# Designing a helical minibinder against Plasmodiidae Mdm35

The binding site on mitochondrial distribution and morphology protein 35 (Mdm35) from Plasmodiidae posed a mixed chemical problem: a binder had to cover aromatic and aliphatic surfaces while accommodating the lysines beside them. The complexes described here were modelled, and every binding outcome was predicted from those models.

Target sequence, possibly one domain of the protein: MDNTKKETAKDTIKAQLEAIEECKEKKEKYVKCFNNWYKNNFLKGDLTQACDDYYEDYQICILNDLNKKGLGHLTNLQKEK

Starting binder, with 75 residues and three helices: NIYERYAEAIMEAHGLSEYFSEEQIELARLTLEVIEEIEAEQGEGGPPSEEQIMERMFDALFIVALNPKLKELNN

A model of the two together, with the target as the first chain:
């Protein structure tokens, strides 16, 4: 990746990291659920899907923050209607 | 090692393939680089704790899951 494309990508990443910080309450809830699933399910070979509602709430928060900045097109969460 | 297992779990939960494309690998590397730059600007010196490493890895792979189309930004 050349330097110009690298700097553009870093600006996008910075915006996404800022959205993560703005959504830290949703992140904390999802991470708590994820870590419990990791310890009690994943490490025991149980891949049963869990935490979907928390994950969705977190993704929605991220998309909303990026949309306020005109950056919602930068994720695969904009979608489908 | 425990970091490898944690990364596998993140990939499983987010529907990521174990075989990342070159673009996904580069996105993960750039994300970690940006995180380190931000932490350096905030005056955090010294090696990160195990918890900080796991959080960085969680955030980087979450961003990889959000950005399968980084190539479109460079066009």
């Amino acid at each position: 990746m050349d330097n110009t494309k690298k700097e553009t990508a870093k600006d996008t990443i910075k915006a996404q990291l800022e959205a993560i910080e703005e959504c830290k309450e949703k992140k904390e809830k999802y991470v708590k659920c994820f870590n419990n699933w990791y310890k009690n399910n994943f490490l025991k070979g149980d891949l049963t899907q869990a935490c979907d509602d928390y994950y969705e709430d977190y993704q929605i928060c991220i998309l909303n923050d990026l949309n306020k900045k005109g950056l919602g097109h930068l994720t695969n969460l904009q979608k489908e209607k | 090692n425990i970091y490898e297992r944690y990364a596998e779990a993140i990939m499983e939960a987010h529907g990521l393939s174990e075989y990342f494309s070159e673009e996904q690998i580069e996105l993960a590397r750039l994300t970690l680089e940006v995180i380190e730059e931000i932490e350096a600007e905030q005056g955090e010196g010294g090696p990160p704790s195990e918890e900080q490493i796991m959080e960085r890895m969680f955030d980087a792979l979450f961003i990889v899951a959000l950005n399968p189309k980084l190539k479109e930004l460079n066009n």

Each trial mutated the parent sequence, meaning the best binder so far. Mutations were carried forward only where stated.

## The aromatic face and the helix 3 contacts

Trial 1 combined E12Y and L70I. Binder Glu12 lay against target Trp37, Phe42 and Leu47, while Leu70 had no steady partner. Predicted binding was essentially unchanged. The tyrosine traded the Phe42 contact for a hydrogen bond to the target's Leu47 backbone, perhaps an even exchange, and the isoleucine reached target Thr12.

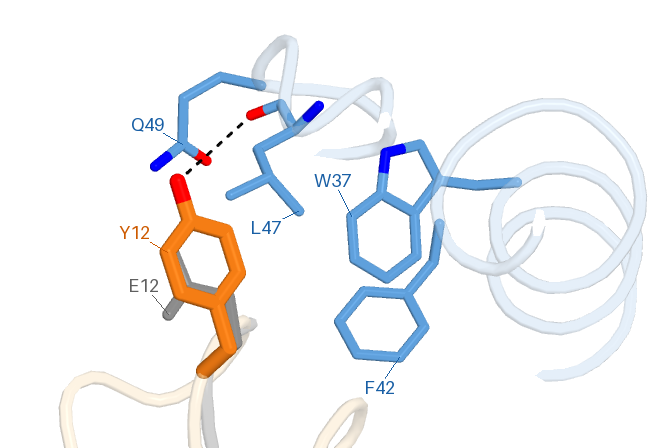
E12Y beside target Trp37, Phe42 and Leu47, with the old side chain gray, the new one orange and target residues blue. Here and below, any dashes link polar atoms that lie close in one sampled model; a bond that most other predictions lack is treated as absent in the text.

Trial 2 paired F58V with P68Q. Binder Phe58 covered target Tyr30, Val31 and Phe34, and Pro68 touched target Asn76. The variant was predicted to bind about as well. Valine retained only Tyr30, and glutamine met target Leu77, suggesting that the large ring at binder position 58 was dispensable.

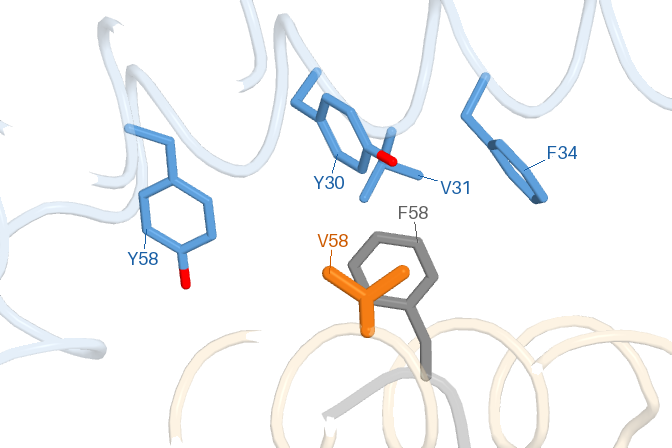
F58V among target Tyr30, Val31 and Phe34.

Trial 3 introduced I63M and L66K. Binder Ile63 sat against target Gln16, Leu17 and Ile20, while binder Leu66 touched target Thr75 and Leu77 and shared a backbone hydrogen bond with Asn76. Predicted binding was far weaker. The binder shifted, methionine exchanged target Ile20 for Ile13, and the backbone bond disappeared. Either altered shape or added charge may have unsettled helix 3.

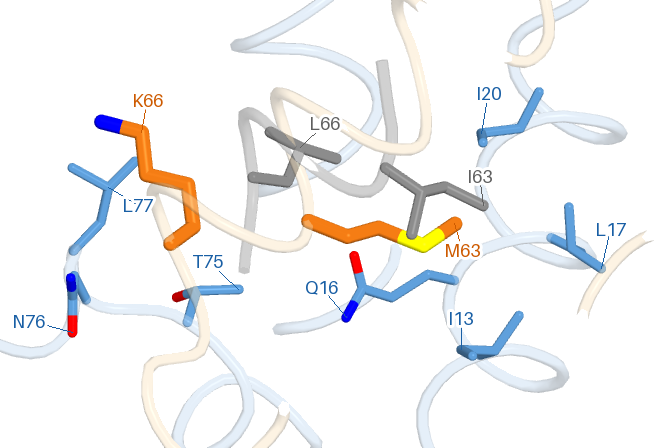
L66K and I63M near target Gln16, Leu17, Thr75 and Leu77.

In trial 4, E26F changed a residue that grazed target Met1, and F62G removed a ring nestled among target Ile20, Tyr55, Tyr58 and Ile62. The pair was predicted to weaken binding greatly. No reliable binding arrangement emerged, so new contacts could not be assigned. Glycine plausibly both emptied a hydrophobic pocket and loosened the helix.

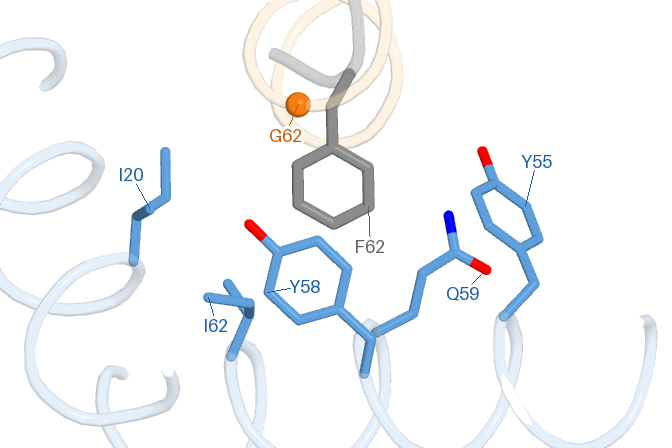
F62G amid target Ile20, Tyr55, Tyr58 and Ile62.

Trial 5 tested Y6W with E12Y. Binder Tyr6 touched target Phe34 and Tyr38 and hydrogen-bonded to Asn35, while Glu12 rested on target Trp37, Phe42 and Leu47. Predicted binding held level. Tryptophan kept both aromatic partners, and a bond from its backbone to Tyr38 may have offset the lost Asn35 bond. Binder Tyr12 behaved as in trial 1.

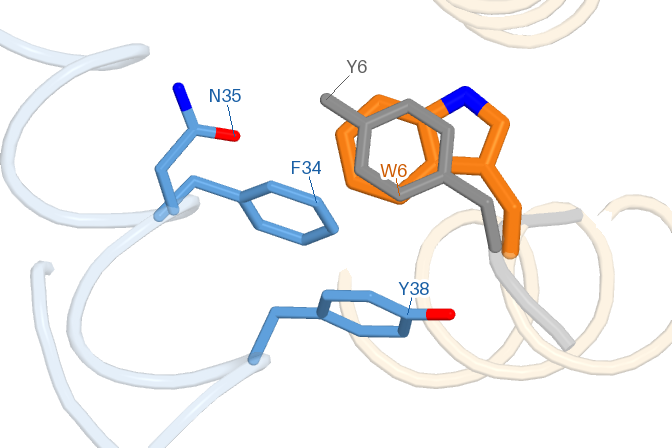
Y6W beside target Phe34, Asn35 and Tyr38.

## The central pocket and the flanking lysines

Trial 6 combined Y6F, L30K, F62I and N74H. Binder Tyr6 lay on the aromatic face and Phe62 in its pocket, while binder Leu30 and Asn74 touched target Lys6 and Lys5, respectively. The design was predicted to bind far worse. In a shifted complex, isoleucine reached only target Tyr55 and Tyr58, and the other new residues made little or no contact. An underfilled pocket and repulsion between lysines were both possible causes.

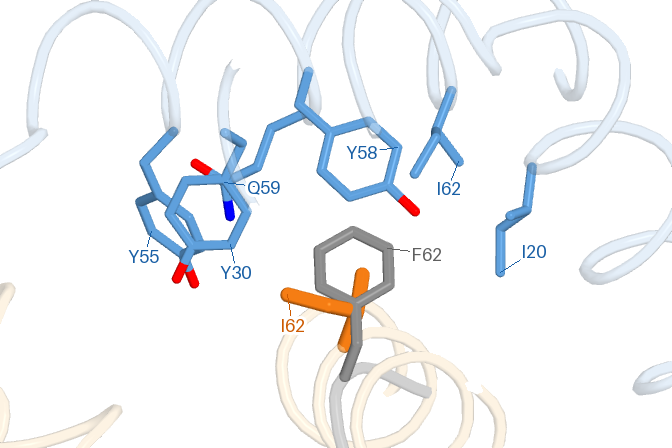
F62I among target Ile20, Tyr55, Tyr58 and Ile62.

Trial 7 made E12A, facing target Trp37, Phe42 and Leu47, and L30W, facing target Lys6. Predicted binding was weaker. Alanine kept the glutamate's partners, but tryptophan moved onto target Ala9 and Ile13. Binder Leu27 lost target Ile13, and binder Glu33 lost its salt bridge to target Lys10, so the bulky indole may have crowded its neighbours.

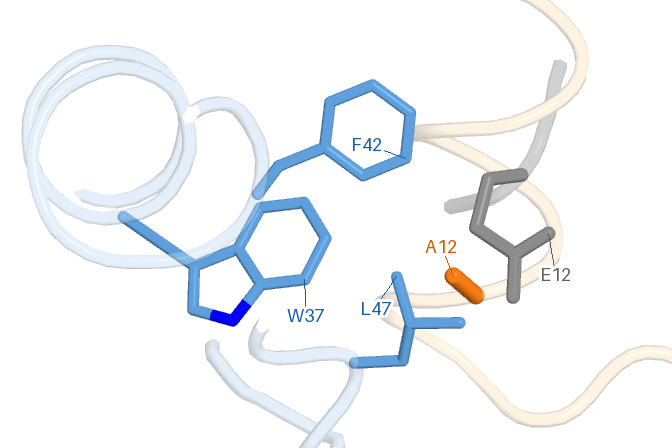
E12A beside target Trp37, Phe42 and Leu47.

Trial 8 paired R5E with E55D. Binder Arg5 only brushed target Tyr38, Phe42 and Leu43, whereas Glu55 formed a salt bridge with target Lys27. The mutations left predicted binding about the same. Aspartate preserved the bridge, and the new glutamate stayed peripheral, which probably made the charge reversal tolerable.

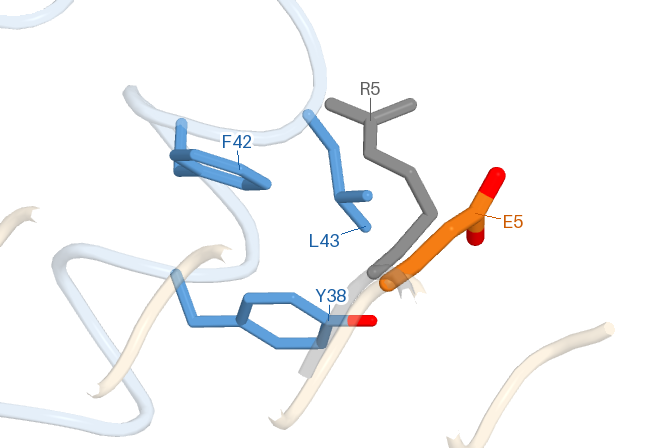
R5E near target Tyr38, Phe42 and Leu43.

## Helix 1 and the surface around target Tyr30

Trial 9 introduced A9L, A13L, F58V and I63Q. Binder Ala9 touched target Tyr38 and Phe42, and Ala13 touched target Phe34. On binder helix 3, Phe58 covered target Tyr30, Val31 and Phe34, and Ile63 met target Gln16, Leu17 and Ile20. Predicted binding was much weaker. Both leucines gained contacts, but valine lost Phe34, glutamine kept only Gln16, and binder Tyr6 lost its partners. Crowding on helix 1 or lost hydrophobic contact on helix 3 could have outweighed the gains.

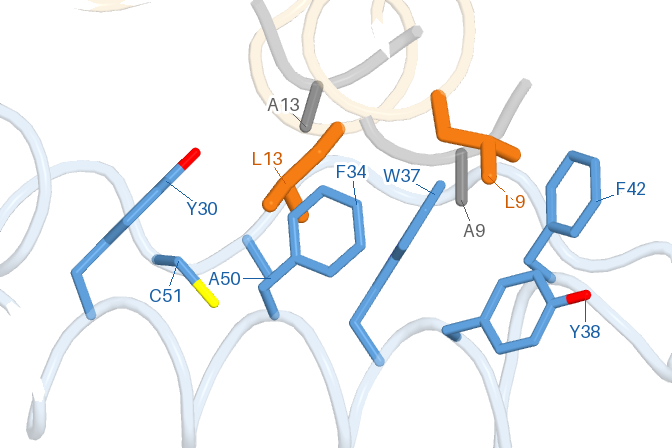
A13L and A9L against target Tyr30, Phe34, Trp37, Tyr38 and Phe42.

Trial 10 combined I10A, A13H, H14F and P68A. Binder Ile10 and Ala13 both touched target Phe34, His14 hydrogen-bonded to target Tyr30 and touched Tyr55, and Pro68 met target Asn76. This set was predicted to strengthen binding, and it became the parent sequence.

The new His13 lay against target Tyr30, Phe34 and Trp37, hydrogen-bonding to Tyr30 and the Ala50 backbone. Binder Phe14 covered target Tyr30 and Tyr55, while both new alanines made only glancing contact. Moving the histidine apparently kept a polar partner for Tyr30 while extending aromatic packing, although no mutation was tested alone.

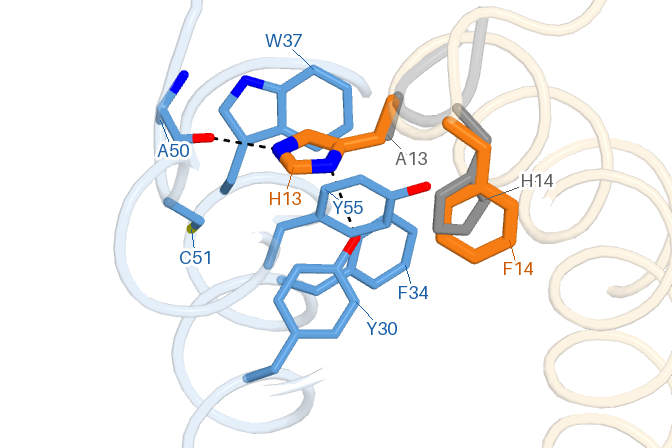
A13H and H14F among target Tyr30, Phe34, Trp37, Ala50 and Tyr55.

Trial 11 tested E12Y, H13P, G43E and P47E. Binder Glu12 now touched only target Leu47, His13 held the network just described, and binder loop residues Gly43 and Pro47 had no lasting contacts. The variant was predicted to bind worse. Tyrosine touched target Phe42 and Leu47, the loop glutamates found no partners, and proline retained only target Phe34. Losing the histidine's hydrogen bonds and straining the helix were the likeliest costs.

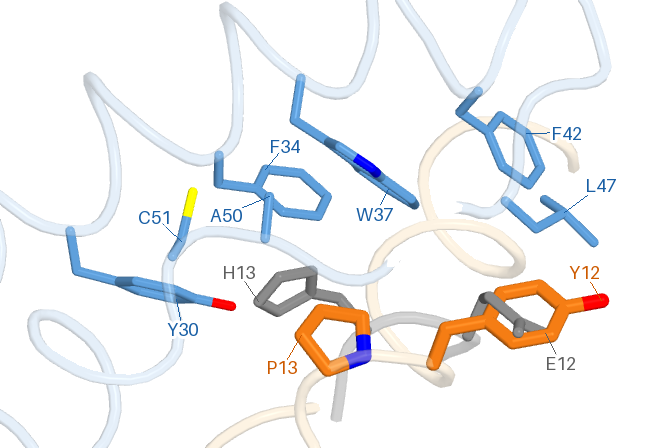
H13P and E12Y near target Tyr30, Phe34, Phe42 and Leu47.

In trial 12, R5K changed the arginine skimming target Tyr38, Phe42 and Leu43, and Y6F removed the hydroxyl from the tyrosine bonded to target Asn35. Predicted binding hardly moved. Lysine remained marginal, and phenylalanine kept target Phe34 and Tyr38 while bonding to the latter through its backbone. The ring seemed to matter more than the hydroxyl.

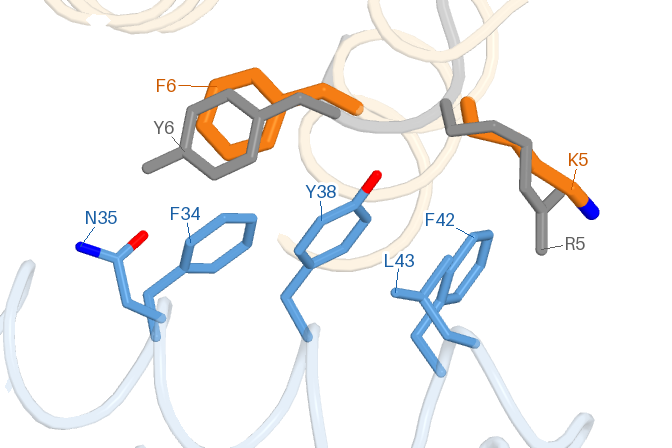
Y6F and R5K beside target Phe34, Asn35, Tyr38 and Phe42.

## The aliphatic face and the aromatic rim

Trial 13 brought together A10I, E37P, D59N and L66A. Binder Ala10 grazed target Phe34, Glu37 and Asp59 formed salt bridges to target Lys10 and Lys27, respectively, and binder Leu66 now touched target Gln16 and Ile62. Predicted binding was far weaker. Isoleucine regained Phe34, but proline and alanine lost contact, and asparagine offered Lys27 only a hydrogen bond. Lost charge pairing, lost packing and a proline within helix 2 probably all contributed.

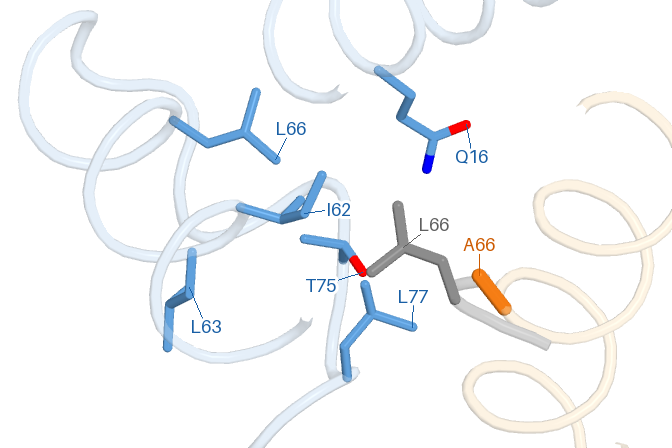
Binder mutation L66A near target Gln16, Ile62 and Leu63.

Trial 14 paired I2P with E12Y. Binder Ile2 scarcely reached target Tyr38, and Glu12 touched target Leu47. The design was predicted to bind better, and both mutations entered the parent sequence. Tyrosine added target Trp37 and a hydrogen bond to the Leu47 backbone, while proline stayed peripheral. Those same tyrosine contacts had brought no gain in trials 1 and 5, so the benefit may have depended on the remodelled neighbours or on proline, which suits a helix's first turn.

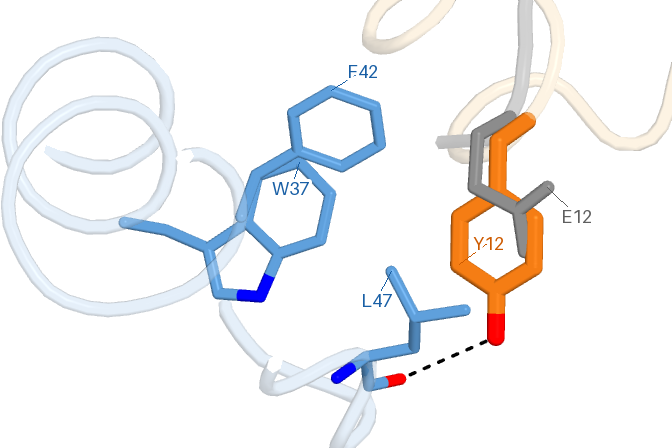
E12Y against target Trp37, Phe42 and Leu47.

Trial 15 combined R5F, A9K, V64S and L66Q. Binder Arg5 now rested on target Tyr38 and Leu43, and Ala9 on target Tyr38 and Phe42. Binder Val64 brushed target Leu77, and binder Leu66 met target Gln16 and Ile62. The set was predicted to weaken binding sharply. The binder shifted, leaving phenylalanine barely on Tyr38, lysine without Phe42 and serine without a partner, although glutamine bonded to Gln16. Binder Tyr6 also lost target Asn35 and Tyr38. Polar residues at nonpolar contacts were a plausible cause.

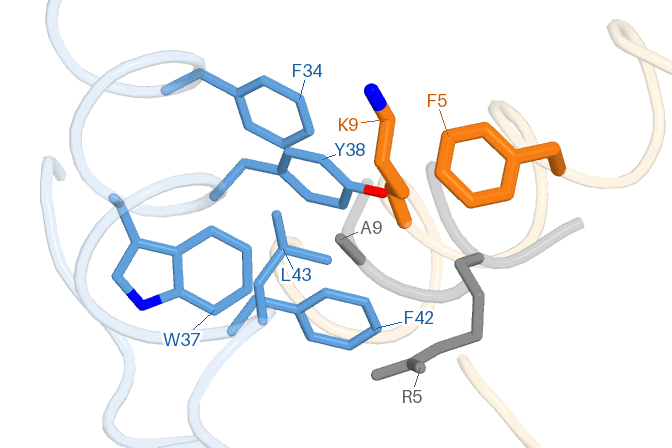
A9K and R5F near target Tyr38, Phe42 and Leu43.

Trial 16 made Y12W, V34I, L66F and L73K. Binder Tyr12 held target Trp37 and Leu47, and Val34 touched target Lys10, Ile13, Lys14 and Leu17. Binder Leu66 met target Gln16 and Ile62, and Leu73 met target Leu63. Predicted binding was weaker. Isoleucine kept the valine's partners, and phenylalanine added the target's Leu63 and Leu66. However, tryptophan lost the bond to the Leu47 backbone, lysine lost contact, and binder Glu33 lost its bridge to target Lys6. Those losses may have outweighed the extra packing.

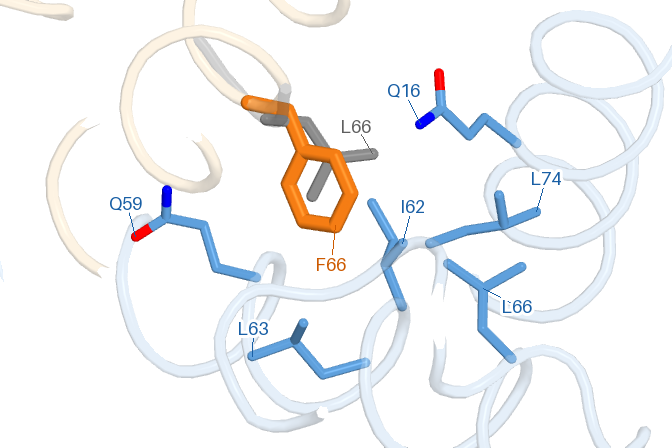
Binder mutation L66F among target Gln16, Ile62, Leu63 and Leu66.

Trial 17 introduced E33Y, V34E, I63Y and L70N. Binder Glu33 paired with target Lys6 and Lys10, Val34 and Ile63 flanked target Leu17, and Leu70 touched target Leu63. The variant was predicted to bind far worse. Binder Tyr33 found no steady partner, Glu34 kept only target Lys10 and Ile13, Tyr63 kept only target Gln16, and Asn70 barely engaged. Breaking salt bridges while uncovering aliphatic surface probably explained the loss.

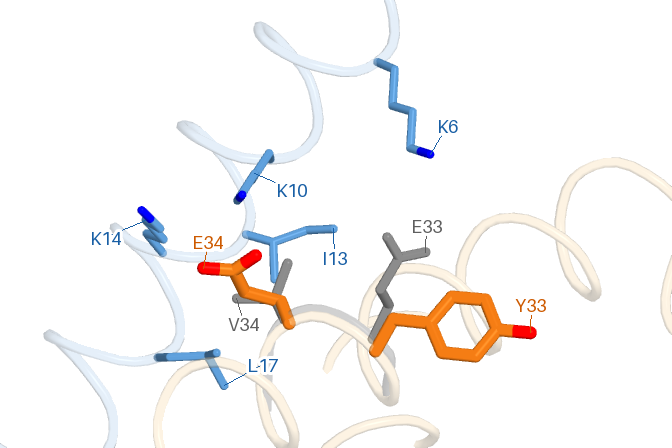
V34E and E33Y beside target Lys6, Lys10, Ile13, Lys14 and Leu17.

## The whole interface

The best design came from trial 14 and carried I2P, I10A, E12Y, A13H, H14F and P68A. It was predicted to bind far better than the starting binder, with a confidently modelled interface.

Final sequence: NPYERYAEAAMYHFGLSEYFSEEQIELARLTLEVIEEIEAEQGEGGPPSEEQIMERMFDALFIVALNAKLKELNN

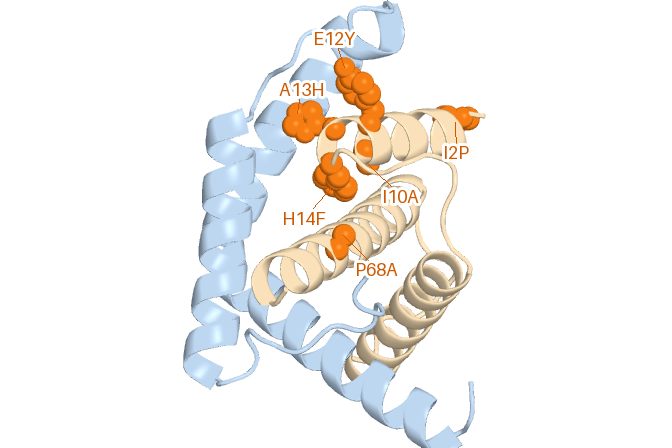
The final complex, with the target pale blue, the binder pale orange and side chains that differ from the start as orange spheres.

On binder helix 1, the predictions favored an aromatic ring at position 6, small residues at 9 and 10, and Tyr12, His13 and Phe14 together, combining ring packing with hydrogen bonds to the target backbone. On helix 3, they favored Phe62 in the central pocket and aliphatic residues at 63 and 66, while position 58 tolerated valine. They also favored a compact nonpolar residue at binder position 34, with acids at 33, 37, 55 and 59 facing the target's lysines.

Because mutations always came in groups, individual preferences remained inferences. The predictions argued against shrinking binder Phe62, placing lysine or tryptophan at position 30, putting polar residues at 9, 34, 63 or 66, removing the salt bridges, and introducing proline beyond a helix's first turn.